The target was a protein-tyrosine-phosphatase from Thermaceae, an enzyme of the class that removes phosphate from phosphotyrosine.

Target sequence: MERPVRVLFVCLGNICRSPLAEGAFRKLLRERGLEDRFEVDSAGTGAWHAGEPMDPRARRVLEEEGAYFSHVARQMTREDALRFDHILVMDRENLLEVHRRFPEARGKARLLLDYLGGGEVPDPYYGDLQDCREVYWMVEAACRAFLDQYGPPVADGEGGA

Starting design, a helical minibinder of 67 residues: SRTEEEKITEAQQAFRNAVNAMRYMKDVNEIIRLLESVLELARKYQATDVIEILERMLERFREKARQ

The two are predicted to dock like this:
């Protein structure tokens, strides 16, 4: 049996950017019939928000996009670093912190937007709802590009399976 | 000449740059024109991953412009 590909999205607090990315990714997996091939989670480099739900603005964006899922913020652990195949971080500060805390993750950790021609996902913490929507559009595009490595989507009526 | 991969990367960078630029734009019609130019580029280079999102973004901003 083939094991699922394990993907972890990482930002600072795990209340906005990484839940937006996780939600976008989970929705794409459903749309493409790939849920059995992937295991998905998210975490923060910091522990400030551990135990909290996602940011209300992020929740509203995910609800608008049909991508809402139940989420509780948590800090990334060493078990995560060992277990996940891909650790997709939002910015270079996230990447530096993952490398610093978990040297074993260096070969697995990369910027999410490397799949979208480079760059960083801005932190919408001091922004408004529209800033969170813009984050969602950017992370969704990157998630599409990431998933295209596993083959383009199959039209629903053709493959049957 | 440039490879297909390089053209797709260019469209992806244009998309990302446009999303960042609209943070500083207040005129919805200017945002629409920007997104339309990026969509034209994305279609030309067949950057399919950004095309679908650009179309949804344009739908949202065009609706906003009618308000």

The site centred on a target helix where nonpolar W137, M138 and A141 lie among charged R133, E134, E140, R144 and D148. Beside it sit L116 and a loop containing G117 and G118. The binder faced this surface with helices 1 and 3.

All structures and effects on binding described here came from computation; none was measured. Each variant was built on the best design so far, called the parent, and compared with it.

## Variant 1

T9S + R56E altered both binding helices. Binder T9 grazed target G117, while R56 formed a salt bridge with target E140, close to R144. The variant scored below the parent and could not be placed reliably on the target. Turning a salt bridge into two facing acids was a plausible cost, though the mutations were not separated.

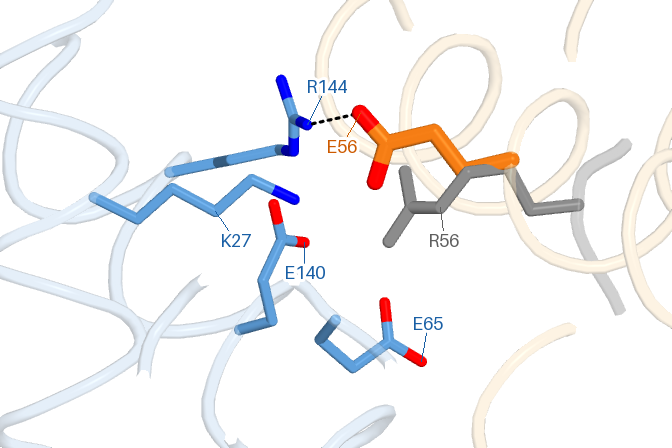
R56E near target K27, E65, E140 and R144, with the old side chain gray, the new one orange and target residues blue. These views use one predicted model apiece and draw its polar contacts as dashes; the text follows the consensus of the predictions, so the two can differ.

## Variant 2

Q12M + R23E changed two helix 1 residues that rested against target L116 and P122, respectively. The pair was expected to reduce affinity. Its binding geometry was uncertain, so contacts could not show whether losing the amide or reversing the charge mattered more.

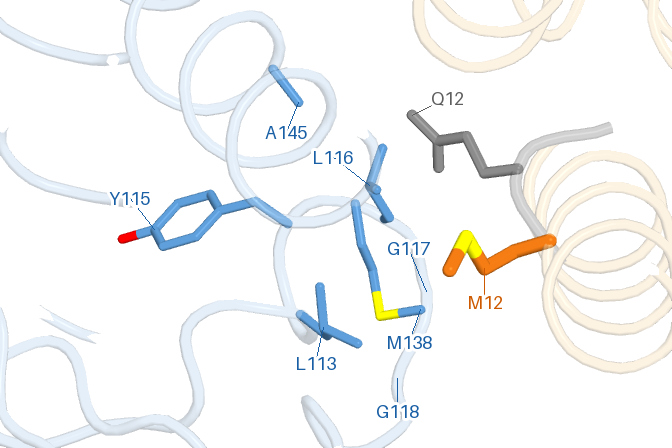
Q12M beside target Y115, L116 and G117.

## Variant 3

In Q12I + R56T, isoleucine replaced the glutamine lying on target L116, and threonine replaced the arginine paired with target E140. The result scored below the parent, without a dependable model of the complex. Short, neutral threonine cannot form a salt bridge, which may have contributed.

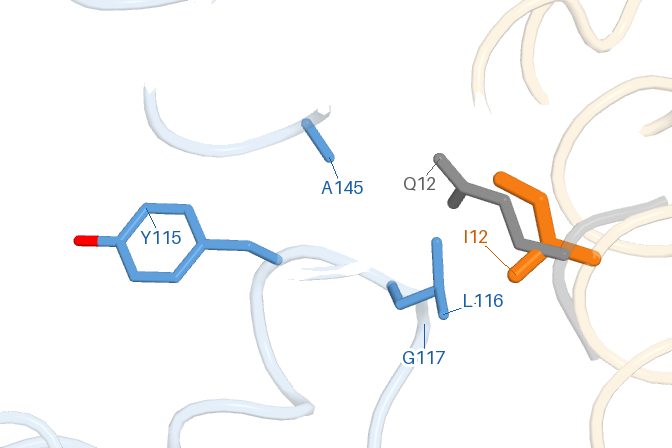
Q12I with target Y115, L116, G117 and A145.

## Variant 4

V50L + I53N lay in helix 3, where V50 only brushed target L116 and A141, but I53 nestled among target W137, E140, A141 and R144. This variant scored below the parent, and its placement was unresolved. An amide may have fitted poorly beside the tryptophan ring, or leucine may have crowded its neighbours.

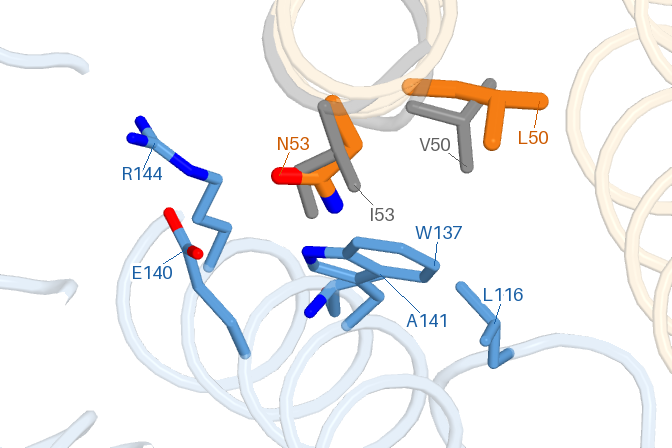
V50L + I53N, overlaid on the parent's pose, near target L116, W137 and A141.

## Variant 5

R16W + E52W introduced two tryptophans. Binder R16 had lain along target L113, G118 and G119, hydrogen bonding to the backbone of G117 and G118; binder E52 had a salt bridge to target R144. Affinity was expected to fall. No trustworthy complex emerged, leaving the bulk of the rings as only a possible cause.

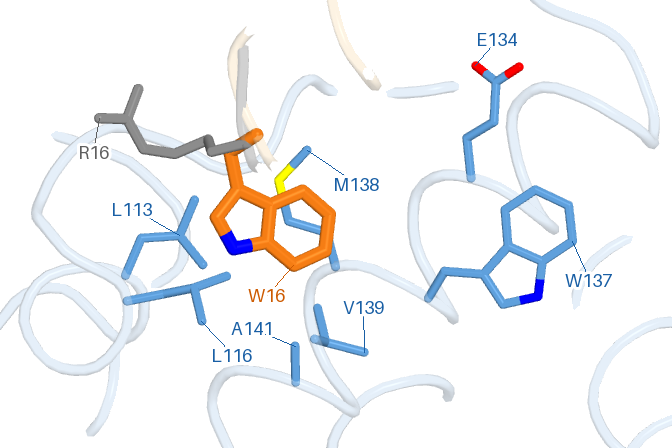
R16W, overlaid on the parent's pose, among target L113, L116, W137 and M138.

## Variant 6

I53Y + M57W enlarged two helix 3 residues that both touched target W137. The variant scored below the parent, with no clear binding orientation. Two added aromatic side chains may have needed more room than the surface around W137 offered.

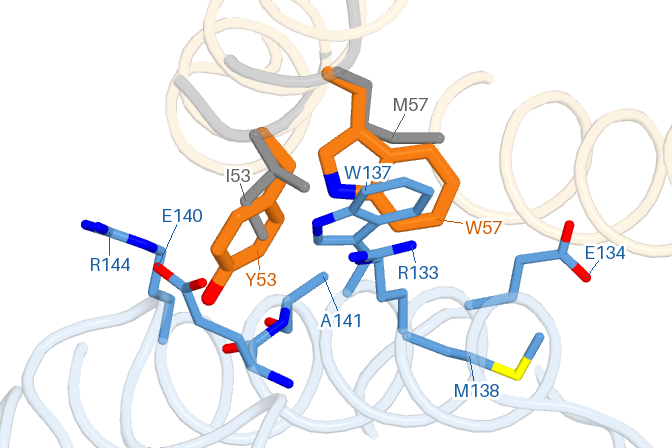
I53Y + M57W, overlaid on the parent's pose, around target W137, E140 and A141.

## Variant 7

Q12N + I53L shortened the amide against target L116 and moved the branch point of the side chain against target W137 and A141. These mutations were expected to reduce affinity. The modelled arrangement was unreliable, but since both preserved side-chain chemistry, length or shape probably mattered at one position or both.

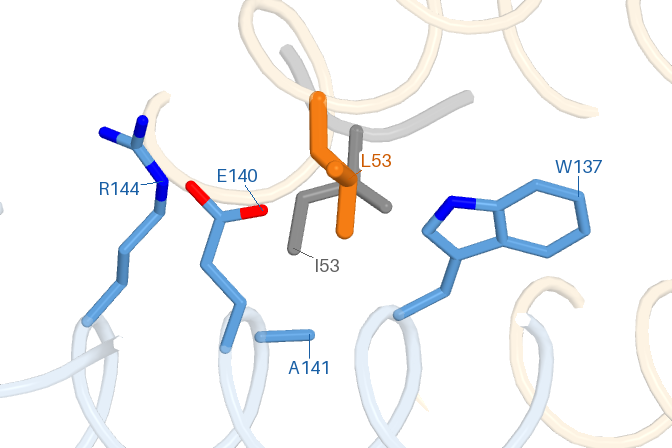
I53L facing target W137, E140, A141 and R144.

## Variant 8

Q12E + D49A added one acid and removed another. Binder Q12 contacted target L116, and D49 leaned on target R144 near the similarly charged D148. The combination scored below the parent and gave no credible contacts. A carboxylate beside leucine could have been costly, although its effect was not isolated.

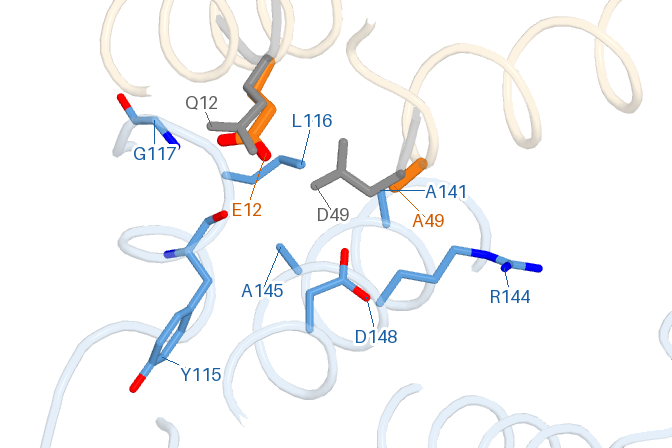
Q12E + D49A, overlaid on the parent's pose, with target L116, R144 and D148.

## Variant 9

V50A + E52A trimmed helix 3 where it skimmed target L116 and A141 and formed a salt bridge with R144. It scored below the parent. With the binder's position in doubt, lost valine packing and the lost charge pair both remained possible explanations.

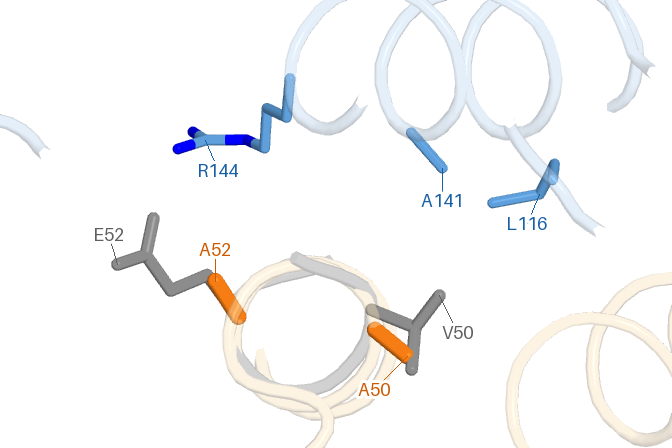
V50A + E52A, overlaid on the parent's pose, near target L116, A141 and R144.

## Variant 10

T9H + V19H placed histidines on helix 1, where T9 just reached target G117 and V19 sat against target E134 and M138. Reduced affinity was predicted, and the complex was poorly defined. A polar imidazole may have been a worse neighbour for the target's methionine than a nonpolar side chain.

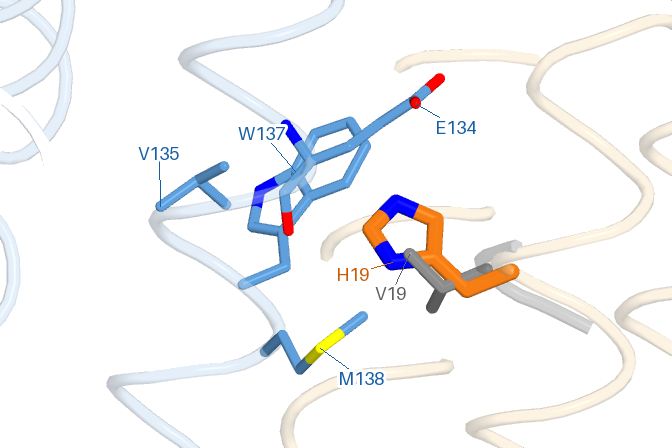
V19H, overlaid on the parent's pose, beside target E134, W137 and M138.

## Variant 11

E52A + I53T changed the glutamate paired with target R144 and the isoleucine set among target W137, E140, A141 and R144. The variant scored about level with the parent, which was retained.

Binder A52 hardly reached R144, while T53 kept contact with W137 and hydrogen bonded to E140. A small hydroxyl-bearing residue seemed to suit this boundary between ring and acid. The E52 salt bridge appeared dispensable, at least alongside threonine.

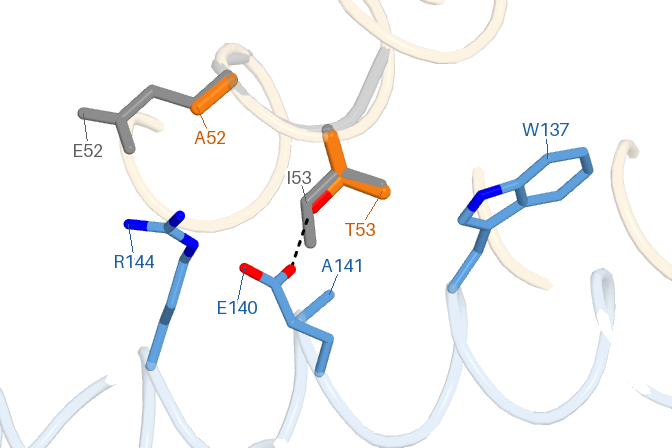
E52A + I53T with target W137, E140, A141 and R144.

## Variant 12

R16N + D49Q neutralized the arginine bonded to the target's glycine loop and the aspartate near target R144 and D148. The pair scored below the parent. No reliable structure of the complex was obtained, so contacts did not explain the decline.

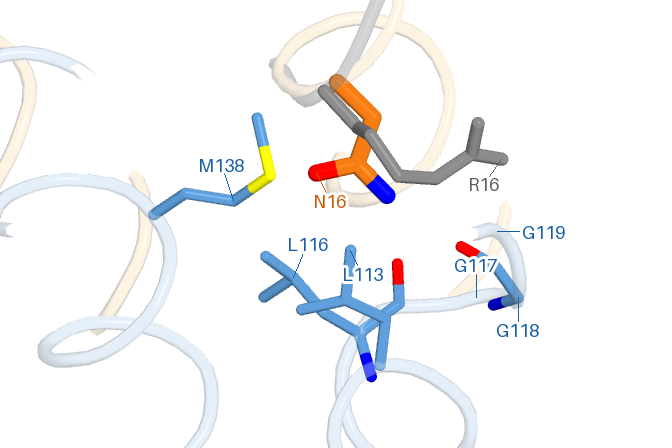
R16N, overlaid on the parent's pose, by target L113, G117, G118 and G119.

## Variant 13

D49A + R60F removed two charges from helix 3. Binder D49 touched target R144 near acidic D148. Binder R60 lay on target W137 and formed a salt bridge with E64, close to positive R133. This variant scored far above the parent and replaced it.

Binder A49 fitted against target R144 and A145, and F60 against target R133 and W137. Relief of two like-charge pairings, together with aromatic packing, probably outweighed the lost salt bridge and a new approach of binder R56 to target K27. Neither mutation was tested alone, and D49A had scored below the start when paired with Q12E.

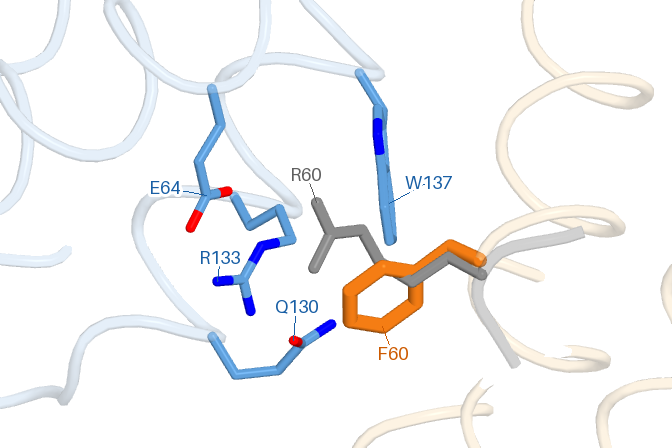
R60F among target E64, Q130, R133 and W137.

## Variant 14

A49R + I53E was made on the parent now carrying D49A + R60F. Binder A49 touched target R144 and A145, and I53 touched target W137, E140 and A141. Affinity was expected to drop sharply.

The binder moved to another surface. Its R49 contacted target Y125 and Y126 and bonded to the backbone of Y125 and G127, near positive R57; its E53 hydrogen bonded to target W48 and H49. At the original site, the new charges would have faced like charges on target R144 and E140, which may explain the move.

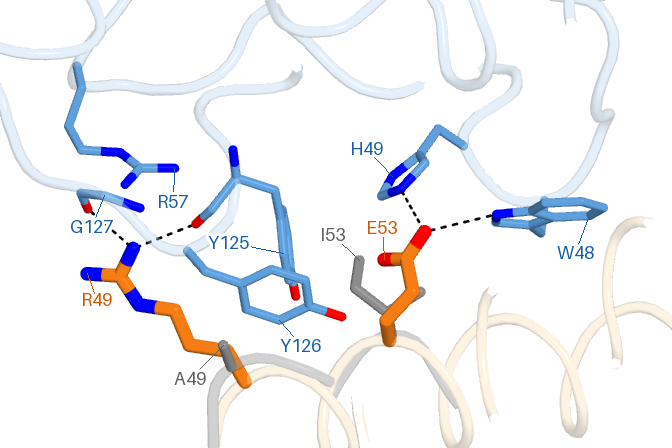
A49R + I53E near target W48, H49, R57 and Y125, with the old binder overlaid on the new pose.

## Variant 15

I53Y + R56N replaced the isoleucine against target W137, E140 and A141 and the arginine that, in this parent, bridged to target E65 and E140. The variant scored far below the parent and had no well-defined placement. Crowding by tyrosine and loss of the positive charge were both consistent with earlier variants.

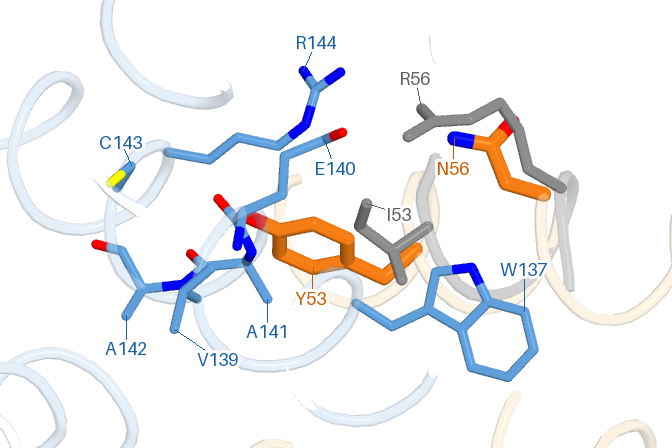
I53Y + R56N, overlaid on the parent's pose, with target W137, E140, A141 and R144.

## Variant 16

V19F + I53S enlarged the residue on target E134 and M138 and shrank the one on target W137, E140 and A141. Predicted affinity was essentially unchanged, and the parent stayed.

Binder F19 additionally reached W137, while S53 hydrogen bonded to E140 and the W137 backbone. The backbone of binder A49 gained a bond to target R144, but binder M22 lost contact with target E134. Gains and losses may have cancelled.

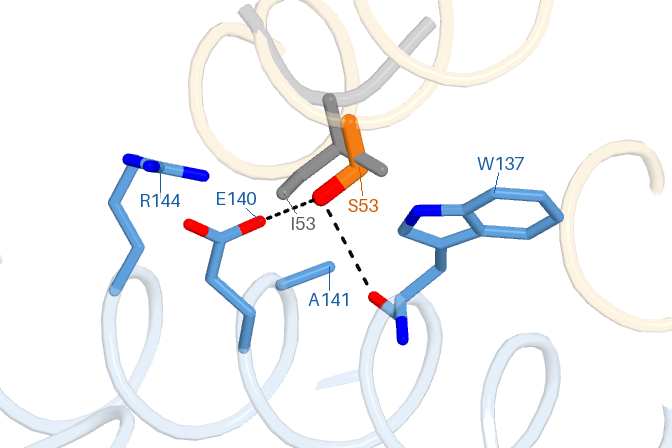
I53S beside target W137, E140, A141 and R144.

## Variant 17

R16K + E52F altered the arginine that lay along target L113, G118 and G119 and bonded to the G118 backbone, plus the glutamate paired with target R144. The mutations were expected to reduce affinity greatly.

Binder K16 kept the backbone bond but lost the packing, and F52 touched R144 without a salt bridge. Binder Q13 also lost its hold on target G117, as did M22 on target E134. Loosening along helix 1, with no new contacts in return, probably contributed.

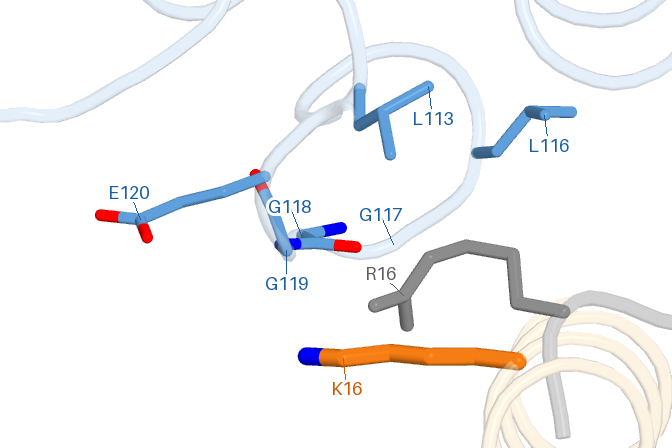
R16K by target L113, L116, G117, G118 and G119.

## Variant 18

R16V + I53V put valines in place of the arginine on target L113 and the glycine loop and the isoleucine on target W137, E140 and A141. It scored above the parent, and both mutations were carried forward.

Binder V16 now rested on target L116, and V53 kept the isoleucine's partners. Binder Q13 exchanged its hydrogen bond to the target's G117 backbone for bonds to the backbone of L116 and G118. Nonpolar packing and this rearrangement may have more than replaced the arginine's contacts, though neither valine could be credited alone.

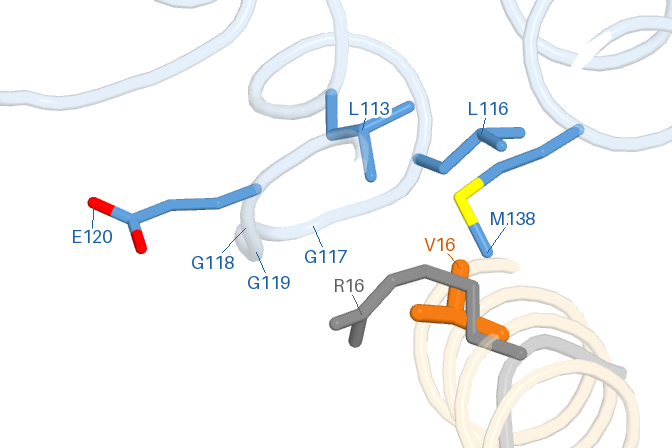
R16V with target L113, L116, G117, G118 and M138.

## Variant 19

V19I + R56K made conservative changes to the valine on target E134 and M138 and the arginine bridging target E65 and E140. The variant scored on a par with the parent and was not adopted.

Binder I19 added contact with target W137. Binder K56 kept both salt bridges, lying near target K27 instead of R144. Preserving nonpolar character at one position and positive charge at the other was apparently enough.

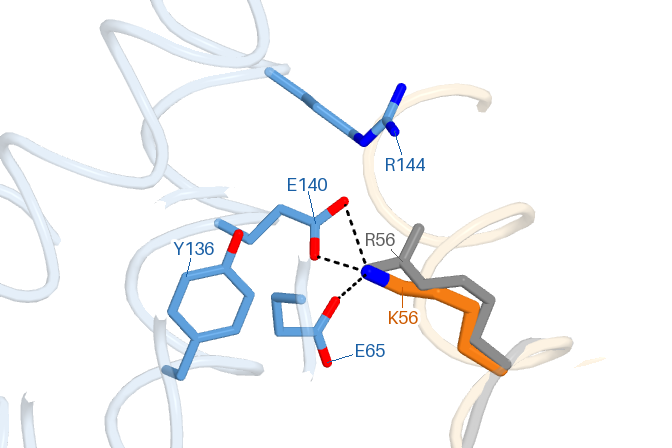
R56K near target E65, Y136, E140 and R144.

## Final design

The best design was variant 18, which carried R16V + D49A + I53V + R60F. It scored far above the start, and its interface was predicted with confidence.

Final sequence: SRTEEEKITEAQQAFVNAVNAMRYMKDVNEIIRLLESVLELARKYQATAVIEVLERMLEFFREKARQ

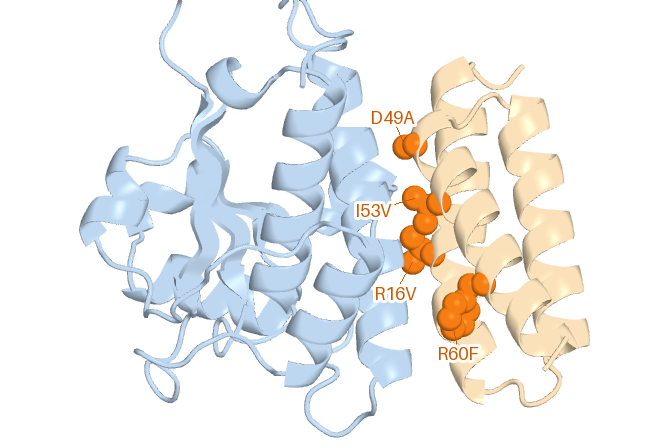
The final complex, with the target pale blue, the binder pale orange and side chains differing from the start as orange spheres.

## What the target wants

Because mutations came in pairs, preferences at single positions remained inferences. The predictions favored nonpolar cover for target W137, supplied by binder M22, V53, M57, F60 and F61. Binder F15, V16 and V19 extended that cover over target L116 and M138. Position 19 tolerated larger nonpolar residues, whereas position 53 accepted smaller ones: valine, threonine or serine. The best design had alanine at 49, against target R144 and A145.

Around this core, the models favored specific polar partners. Binder Q12 and Q13 hydrogen bonded to the target backbone at Y115, L116 and G118, and every variant replacing Q12 scored lower. Arginine or lysine at binder position 56 matched target E65 and E140. Binder R23 and E52 paired with target E134 and R144, respectively.

The predictions argued against bulky aromatics at binder positions 52 and 53, removing the positive charge at 56, and adding charges at 49 and 53 that face like charges on the target.